The starting design was an antibody Fv that sat with its heavy- and light-chain loops against a largely helical surface of an ArsR family transcriptional regulator from a Hadesarchaea archaeon. The target sequence may represent only one domain of that protein.

Target sequence: MADEETVLQIVRMLAGGGKKISELASATDLPRWKVARLLKRLEKLGFLRSEDEVKFSPGRPAKIYSLTREGIGFFSKRGLRLVEARRDLASGNSG

Starting design: VH: EVQLVESGGGLVQPGGSLRLSCAASGFTLSSYFMSWVRQAPGKGLEWVSLILRNGDTSYADSVKGRFIISRDNSKNTLYLQMNSLRAEDTAVYYCARVSISIDFDVWGQGTTVTVSS VL: DIQLTQSPSFLSASVGDRVTITCRASQGFSMFVAWYQQKPGKAPKLLIYGVSFLQSGVPSRFSGSGSGTEFKLTISSLQPEDFATYYCQQFDLDLTFTFGQGTRLEIK

Structure prediction before any mutation:
């Protein structure tokens, strides 16, 4: 029940583009481990994908999570207004 | 035509083992999550196991440690290895395809497993 | 550890009746609720997915509704071929499915 509301909040944020776990945890006011668990589960279902951020500074790159085509299709049926991440002429920096 | 056909059911003694097969046709098995669902005589449906596209698996508590779901993508076939069988494992076993909406949209005809002395 | 309880367990009705079957979940996601029909000796058949979406090929007299932890399957005008057992199903993000105990619908 609470997890369903959290998933929908995360999906709405991801409609605006890829996000790090820290950004999603901050926006939902939830522990990072709880958000990470939900994101991994949604990724296993095929609704999300992840990739490492591009980083030039020291330290481990953070994972960036985005909606897949399948995720957009699934959640749009549930009344959320979602648009695929724009991968048009600026797509060279998608990822 | 999308189709699932189970085989390998039979009579087995308690403590024995049996491997069920589910041949898929009309679709690529590895492109879907796949599941086993069973139904004891006169009883309702009971979910048994799930395999994801990436190969990760999950099991009902009643079968954990005894049953192993697997697939052979070159044969387009799903398997259920059942070990340490008990009388309560007696059921019709259905192979089922899981759609992107997380439901069972295609079912086989079932194969019967009877565990009895 | 989701529990699904269907009510009623048995239902006797006449052709043409409106029938409603209820499924209550102890917890879980409404977005993964589905309904199945099963006739004796046959495999189950998907009717409704995602609470309220009708599977291709299923007659429009079938509908699903609900939210939170309570979901309903409705048959608006019962037909002779609708006498069967009906199951609700839910999926938890821990990668587990649960079925309700079933509702047997019999002709009066």

All structures and binding outcomes described here were computed, and none rests on a laboratory measurement of affinity. Binder residues carry H: or L: for the heavy or light chain and are numbered sequentially along each chain, rather than by an antibody scheme. Residues without a prefix belong to the target.

In the starting model, H:Phe33 and L:Phe91 packed against Leu45, while H:Ile102 and L:Phe32 met Phe47. L:Met31 of CDR-L1 lay among Glu4, Leu8, Phe74, Phe75 and Arg78. Polar links joined L:Ser30 to Glu4, H:Asp56 to Lys44, L:Asp94 to Arg41 and L:Tyr49 to Lys77. Each mutant was built on and compared with the parent sequence, meaning the best design up to that point.

The first mutant combined H:p.Phe33Trp, H:p.Asp56Val and L:p.Leu93Thr, and was expected to be a much weaker binder. The original side chains had contacted Leu45, Lys44 and Arg41, respectively. Valine could not keep the salt bridge to Lys44, but the mutant could not be placed reliably on the target, so the cause remained open.

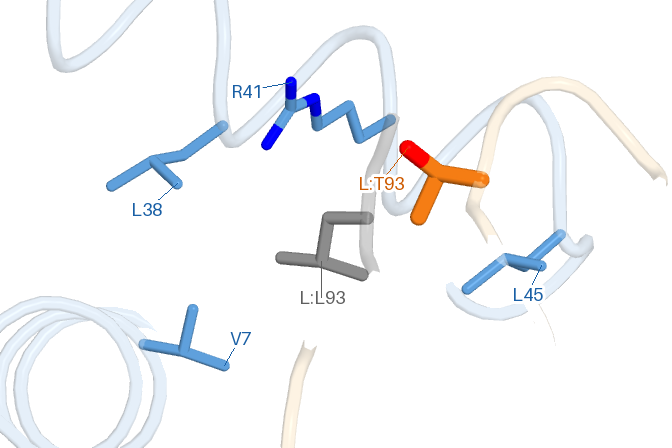
L:p.Leu93Thr near Val7, Leu38, Arg41 and Leu45, with the old side chain in gray, the new one in orange and target residues in blue. These views use one predicted model apiece and draw its polar contacts as dashes; some don't hold up in repeat predictions, and the text doesn't count them.

H:p.Ser101Asp, in CDR-H3, was predicted to strengthen binding. The serine had only grazed Phe74, whereas aspartate formed salt bridges with Lys77 and Arg78. As this was the sole replacement, the gain could reasonably be attributed to placing a negative charge beside that basic pair. The mutant became the parent sequence.

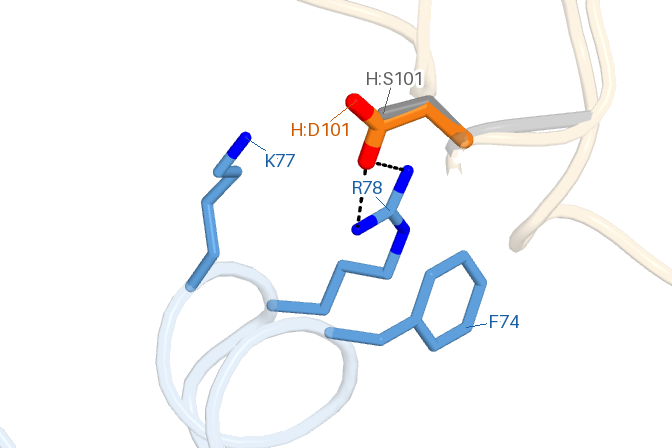
H:p.Ser101Asp with Phe74, Lys77 and Arg78, the old binder overlaid on the new pose.

With L:p.Asp92Thr in CDR-L3, predicted binding was essentially unchanged. The aspartate had rested against Met1, and threonine made no persistent contact. The contact with the target's N-terminus therefore appeared to contribute little, and the parent sequence was retained.

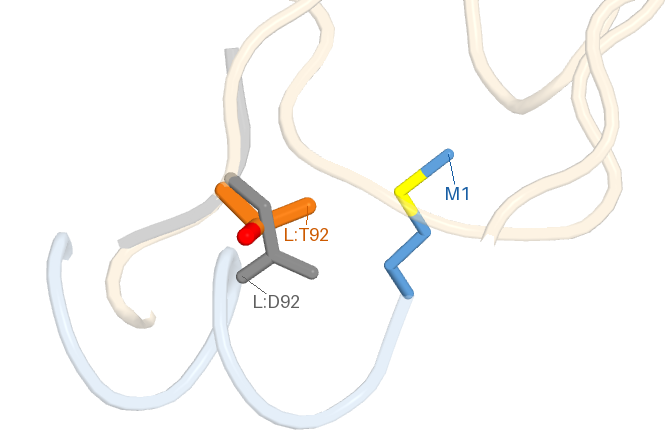
L:p.Asp92Thr beside Met1.

A mutant carrying H:p.Asp101Ser, L:p.Phe29Leu and L:p.Phe53Lys scored far below the parent sequence in predicted binding. L:Leu29 preserved the packing on Asp3 and Glu4, but the return to serine removed the salt bridges to Lys77 and Arg78. L:Lys53 still lay against Lys77, now bringing like charges together. Both changes plausibly made the binder a poorer match for this basic patch.

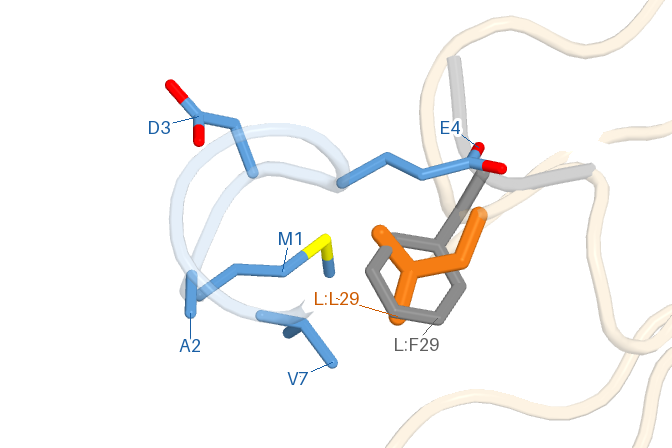
L:p.Phe29Leu alongside Met1, Ala2, Asp3, Glu4 and Val7.

Together, L:p.Phe32Val, L:p.Tyr49Leu and L:p.Asp92Glu were expected neither to help nor to hurt appreciably. The smaller L:Val32 kept Phe74 but lost Phe47, while H:Ile102 gained packing on Leu45, Phe47 and Phe74, perhaps in compensation. Framework residue L:Leu49 remained marginal to the interface, as the tyrosine had been in this parent, and L:Glu92 gave up Met1. These replacements were not kept.

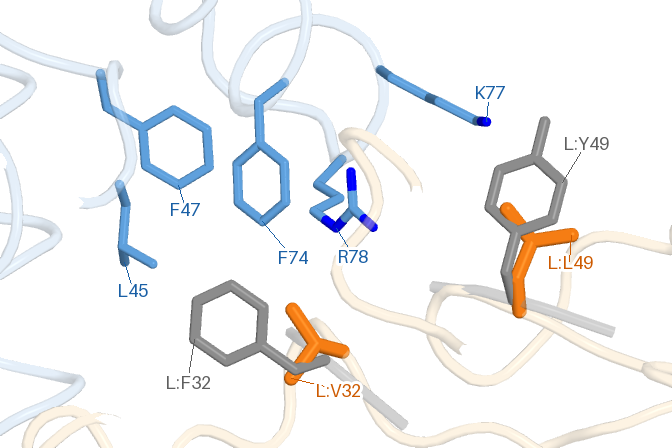
L:p.Phe32Val and L:p.Tyr49Leu with Leu45, Phe47, Phe74, Lys77 and Arg78.

The combination of H:p.Asp101Gln, L:p.Ser30Arg and L:p.Phe91Tyr was predicted to weaken binding sharply. These positions had supplied the salt bridges to Lys77 and Arg78, hydrogen bonds to Glu4 and packing on Leu45. Losing the charge at H:101 was a plausible contributor, although no trustworthy model of the complex emerged to show the new contacts.

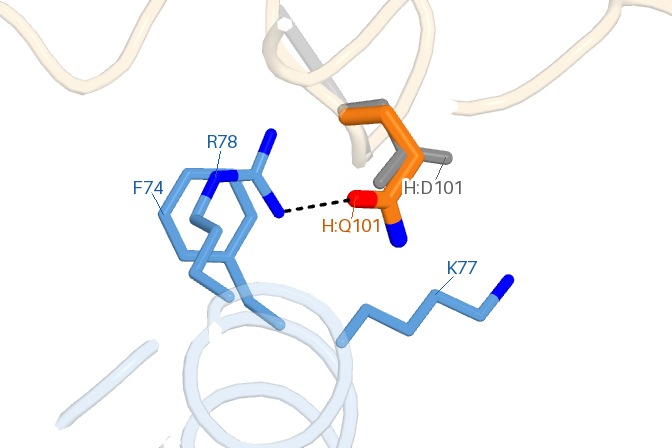
H:p.Asp101Gln near Phe74, Lys77 and Arg78.

Introducing H:p.Arg53Tyr, H:p.Ile100Phe and L:p.Leu93Tyr gave a much poorer predicted binder. H:Tyr53 lost the arginine's hydrogen bond to the Leu45 backbone, and H:Phe100 only brushed Phe47 and Phe74, where isoleucine had packed on Phe47 and Glu70. L:Tyr93 kept Leu42 and exchanged Arg41 for Val7 and Leu45. The rings may have fitted poorly, but their individual effects could not be separated.

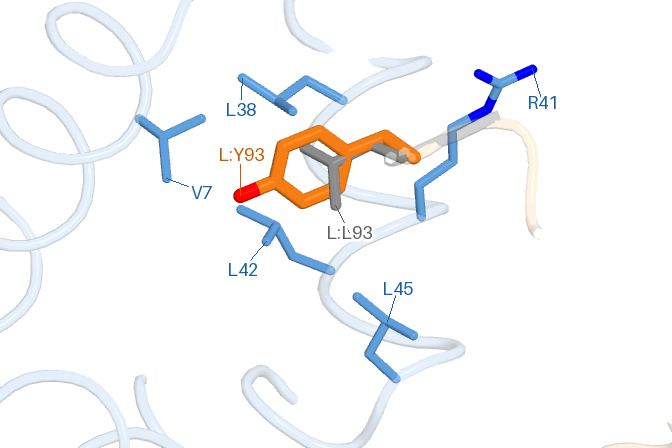
L:p.Leu93Tyr among Val7, Leu38, Arg41, Leu42 and Leu45.

The mutant with H:p.Phe33His, H:p.Asp103Asn and L:p.Phe29Leu was expected to be a stronger binder. In CDR-H1, histidine retained the packing on Leu45 and added a hydrogen bond to its backbone, which a phenyl ring cannot make. H:Arg53 left that backbone and formed a salt bridge with Glu70. L:Leu29 still covered Asp3 and Glu4, and H:103 stayed clear of the target. The rearranged polar contacts offered a likely explanation, though no replacement was tested alone. All three entered the parent sequence.

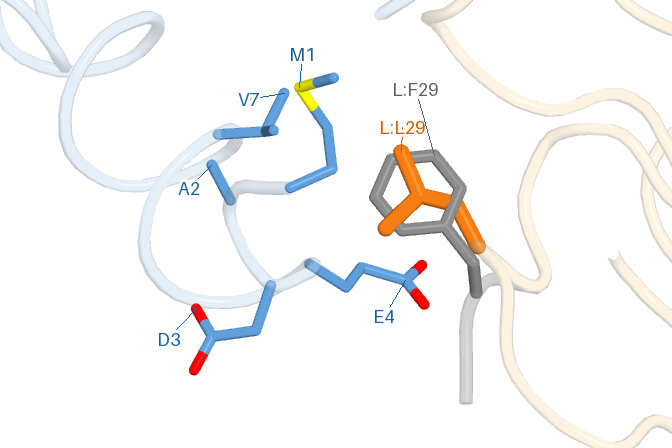
L:p.Phe29Leu against the target's N-terminal segment, from Met1 through Glu4, and Val7.

H:p.Ile100Val, L:p.Tyr49Asn and L:p.Phe91Asp were jointly expected to hurt binding severely. The shorter H:Val100 kept Glu70 but no longer reached Phe47, and L:Asn49 lost the hydrogen bond that the tyrosine made to Lys77 in this parent. L:Asp91 abandoned Leu45 and scarcely met Arg78. Although L:Leu95 gained contact with Leu45, reduced coverage of the hydrophobic surface probably contributed to the decline.

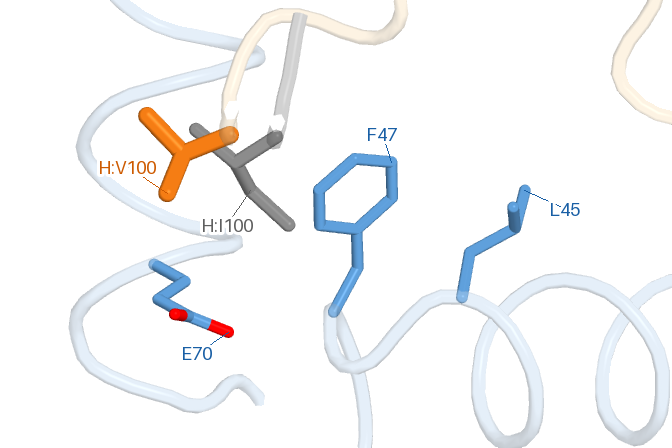
H:p.Ile100Val with Leu45, Phe47 and Glu70.

Predicted binding fell far below that of the parent sequence with L:p.Ser30Lys, L:p.Phe91Tyr and L:p.Leu93Ile. L:Lys30 kept the backbone hydrogen bond to Glu4 but formed no salt bridge in place of the serine's side-chain bond. L:Tyr91 still packed on Leu45, L:Ile93 settled against Arg41 and Leu42, and L:Phe32 lost Phe47. These modest shifts did not explain so large a drop.

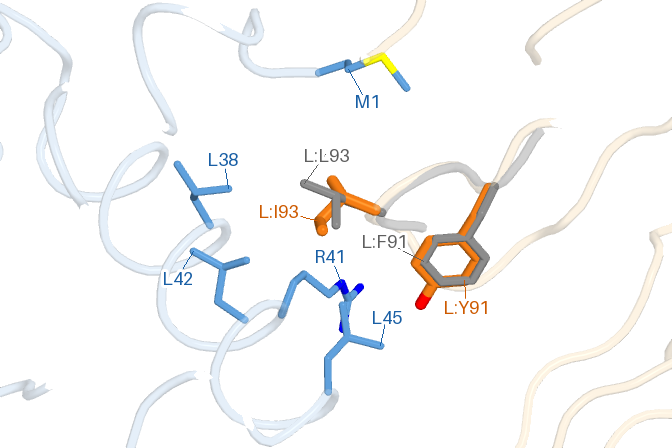
L:p.Leu93Ile and L:p.Phe91Tyr with Met1, Leu38, Arg41, Leu42 and Leu45.

The single replacement L:p.Ser30Ala left the binding prediction about where it was. Alanine lost the side-chain hydrogen bond to Glu4 and preserved the one made by the backbone, which suggested that the hydroxyl was dispensable. Serine stayed in the parent sequence.

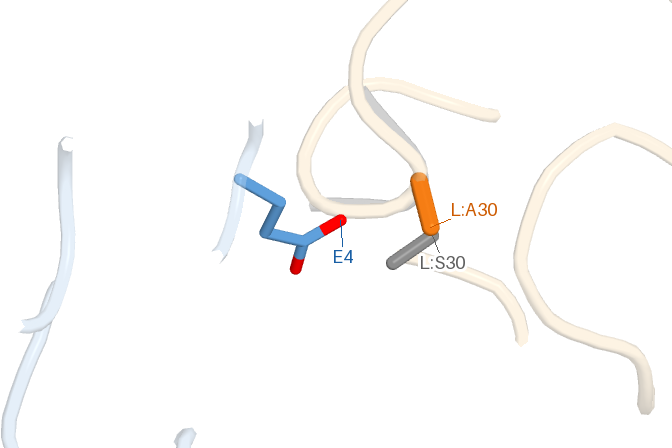
L:p.Ser30Ala beside Glu4.

A mutant bearing L:p.Leu29Ile, L:p.Phe53Ser and L:p.Phe91Leu was a poorer predicted binder. L:Ile29 and L:Leu91 maintained their predecessors' contacts with Asp3 and Glu4 and with Leu45, respectively. In CDR-L2, however, L:Ser53 no longer packed on Lys77 and Arg78. The long aliphatic stems of those basic residues can support a nonpolar partner, and losing it may have accounted for some of the difference.

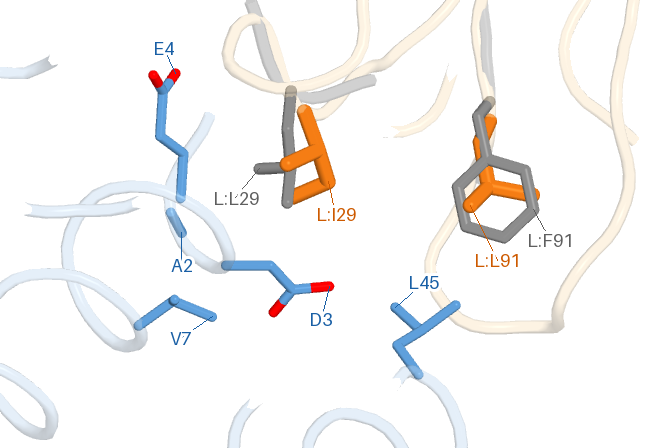
L:p.Leu29Ile and L:p.Phe91Leu with Ala2, Asp3, Glu4, Val7 and Leu45.

With H:p.Leu52Ile, L:p.Met31Phe and L:p.Phe53Leu, the design scored above the parent sequence in predicted binding. L:Phe31 kept the methionine's contacts in that parent, with Glu4, Val7, Phe74 and Phe75, and added Leu8 and Arg78, including a backbone hydrogen bond to the latter. H:Ile52 still packed on Lys44, and L:Leu53 on Lys77 and Arg78. Better filling of the hydrophobic site by the ring was the most apparent explanation, though it was not isolated. All three replacements were carried forward.

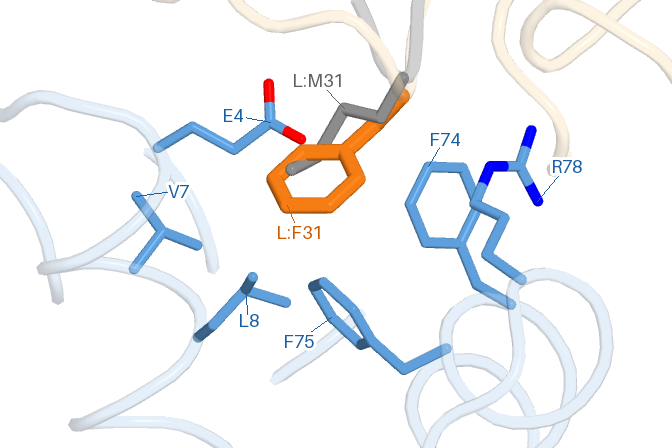
L:p.Met31Phe among Glu4, Val7, Leu8, Phe74, Phe75 and Arg78.

The set H:p.Ile52Val, L:p.Gly50Arg and L:p.Leu93Ile was predicted to weaken binding. H:Val52 kept Lys44, and L:Ile93 added Met1 and Leu42. Where glycine had hardly touched the target, L:Arg50 packed on Phe74, Lys77 and Arg78 and made hydrogen bonds, but it also put a positive charge close to Arg78. H:Asp101 lost its salt bridge to that residue and L:Phe31 its backbone bond, so the new contacts seemed to come at the expense of established ones.

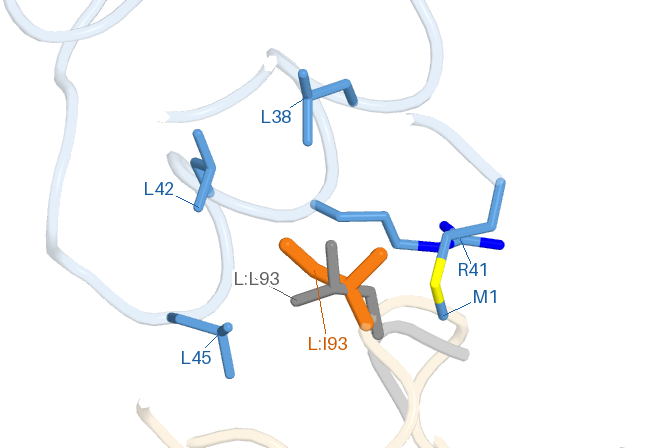
L:p.Leu93Ile with Met1, Leu38, Arg41, Leu42 and Leu45.

Combining L:p.Phe31Leu, L:p.Phe32Tyr and L:p.Gly50Ser produced what was expected to be a far weaker binder. L:Leu31 retained Glu4 and Val7 but lost packing on Leu8, Phe74, Phe75 and Arg78, and L:Tyr32 lost Phe47. L:Ser50 made no lasting contact, and the salt bridge from H:Asp101 to Arg78 again disappeared. Both hydrophobic and charged contacts were thus eroded, and either loss could have mattered.

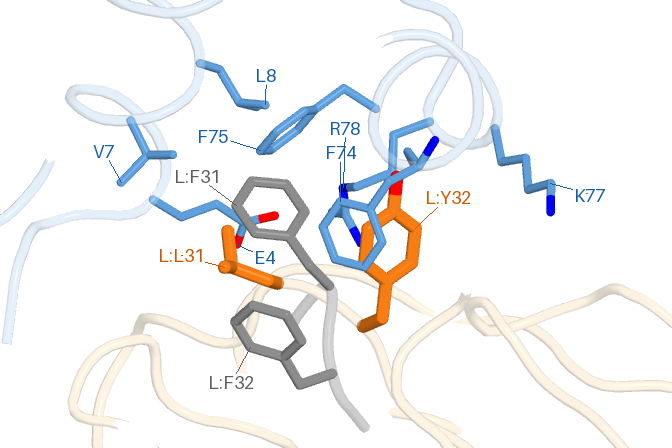
L:p.Phe31Leu and L:p.Phe32Tyr with Glu4, Val7, Leu8, Phe74, Phe75, Lys77 and Arg78.

L:p.Ser30Val, L:p.Gly50Trp and L:p.Asp94Asn, made together, were expected to hurt greatly. L:Trp50 packed on Leu8, Phe74, Phe75 and Arg78, apparently competing for the site of L:Phe31, which lost Leu8. L:Val30 lost the hydrogen bonds to Glu4, while L:Asn94 gained one to Arg41. As in the other mutants at L:50, H:Asp101 parted from Arg78, suggesting that glycine left room for that pairing.

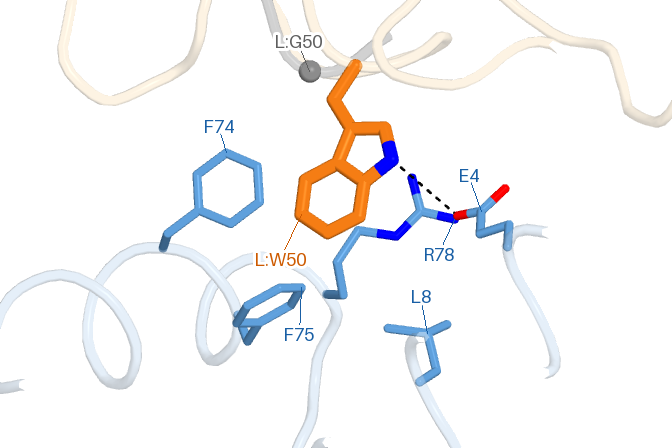
L:p.Gly50Trp with Glu4, Leu8, Phe74, Phe75 and Arg78.

Replacements L:p.Phe31Leu, L:p.Tyr49His and L:p.Asp94Glu yielded a poorer predicted binder. This time L:Leu31 held Leu8, Phe74 and Arg78 but lost Glu4, Val7 and Phe75, so in neither mutant did leucine span the site covered by phenylalanine. L:His49 stayed peripheral. The longer L:Glu94 formed salt bridges with Arg37 and Arg41, which evidently did not offset the other changes.

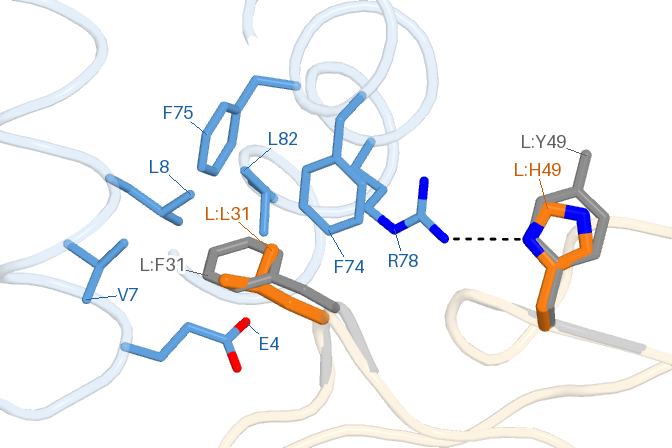
L:p.Phe31Leu and L:p.Tyr49His near Glu4, Val7, Leu8, Phe74, Phe75 and Arg78, the old binder overlaid on the new pose.

On its own, H:p.Ile52Glu in CDR-H2 was expected to give a weaker binder. Glutamate exchanged packing on Lys44 for a salt bridge with it, but H:His33 lost its packing on Leu45 and H:Arg53 its salt bridge to Glu70. The new charge pair apparently did not repay the disturbance to its neighbors, and isoleucine was retained.

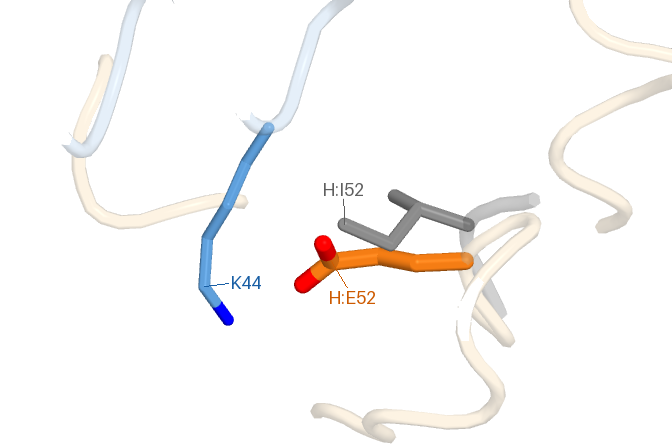
H:p.Ile52Glu beside Lys44.

The best design overall was therefore the parent sequence carrying H:p.Phe33His, H:p.Leu52Ile, H:p.Ser101Asp, H:p.Asp103Asn, L:p.Phe29Leu, L:p.Met31Phe and L:p.Phe53Leu. It was a far better predicted binder than the starting design, and its interface was modelled with confidence.

Final design: VH: EVQLVESGGGLVQPGGSLRLSCAASGFTLSSYHMSWVRQAPGKGLEWVSLIIRNGDTSYADSVKGRFIISRDNSKNTLYLQMNSLRAEDTAVYYCARVSIDINFDVWGQGTTVTVSS VL: DIQLTQSPSFLSASVGDRVTITCRASQGLSFFVAWYQQKPGKAPKLLIYGVSLLQSGVPSRFSGSGSGTEFKLTISSLQPEDFATYYCQQFDLDLTFTFGQGTRLEIK

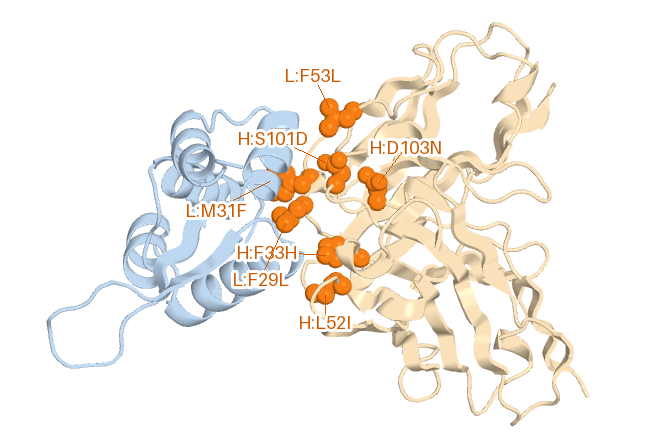
The whole final complex, with the target in pale blue, the binder in pale orange and side chains that differ from the start as orange spheres.

Taken together, the predictions favored a binder that covered the target's hydrophobic surface and matched the charges around it. The clearest preference was for aspartate at H:101, paired with Lys77 and Arg78, and a nonpolar side chain at L:53 accompanied it along their stems. The best design placed an aromatic ring at L:31 among Val7, Leu8, Phe74 and Phe75, covered Phe47 with H:Ile100, H:Ile102 and L:Phe32, and held Leu45 with H:His33 and L:Phe91. At the edges, H:Ile52 and H:Asp56 engaged Lys44, H:Arg53 paired with Glu70, and a small residue at L:30 bonded to Glu4 through its backbone. L:92 and the hydroxyl of L:Ser30 appeared to matter little.

The predictions disfavored glutamate in place of the nonpolar residue at H:52. On the less direct evidence of combined replacements, they also argued against removing the charge at H:101, adding positive charge near Lys77 and Arg78, replacing L:Gly50, shrinking L:Phe31 or exchanging L:Phe91 for a more polar residue. New salt bridges and extra packing were not favored when they displaced the contacts already carrying the interface.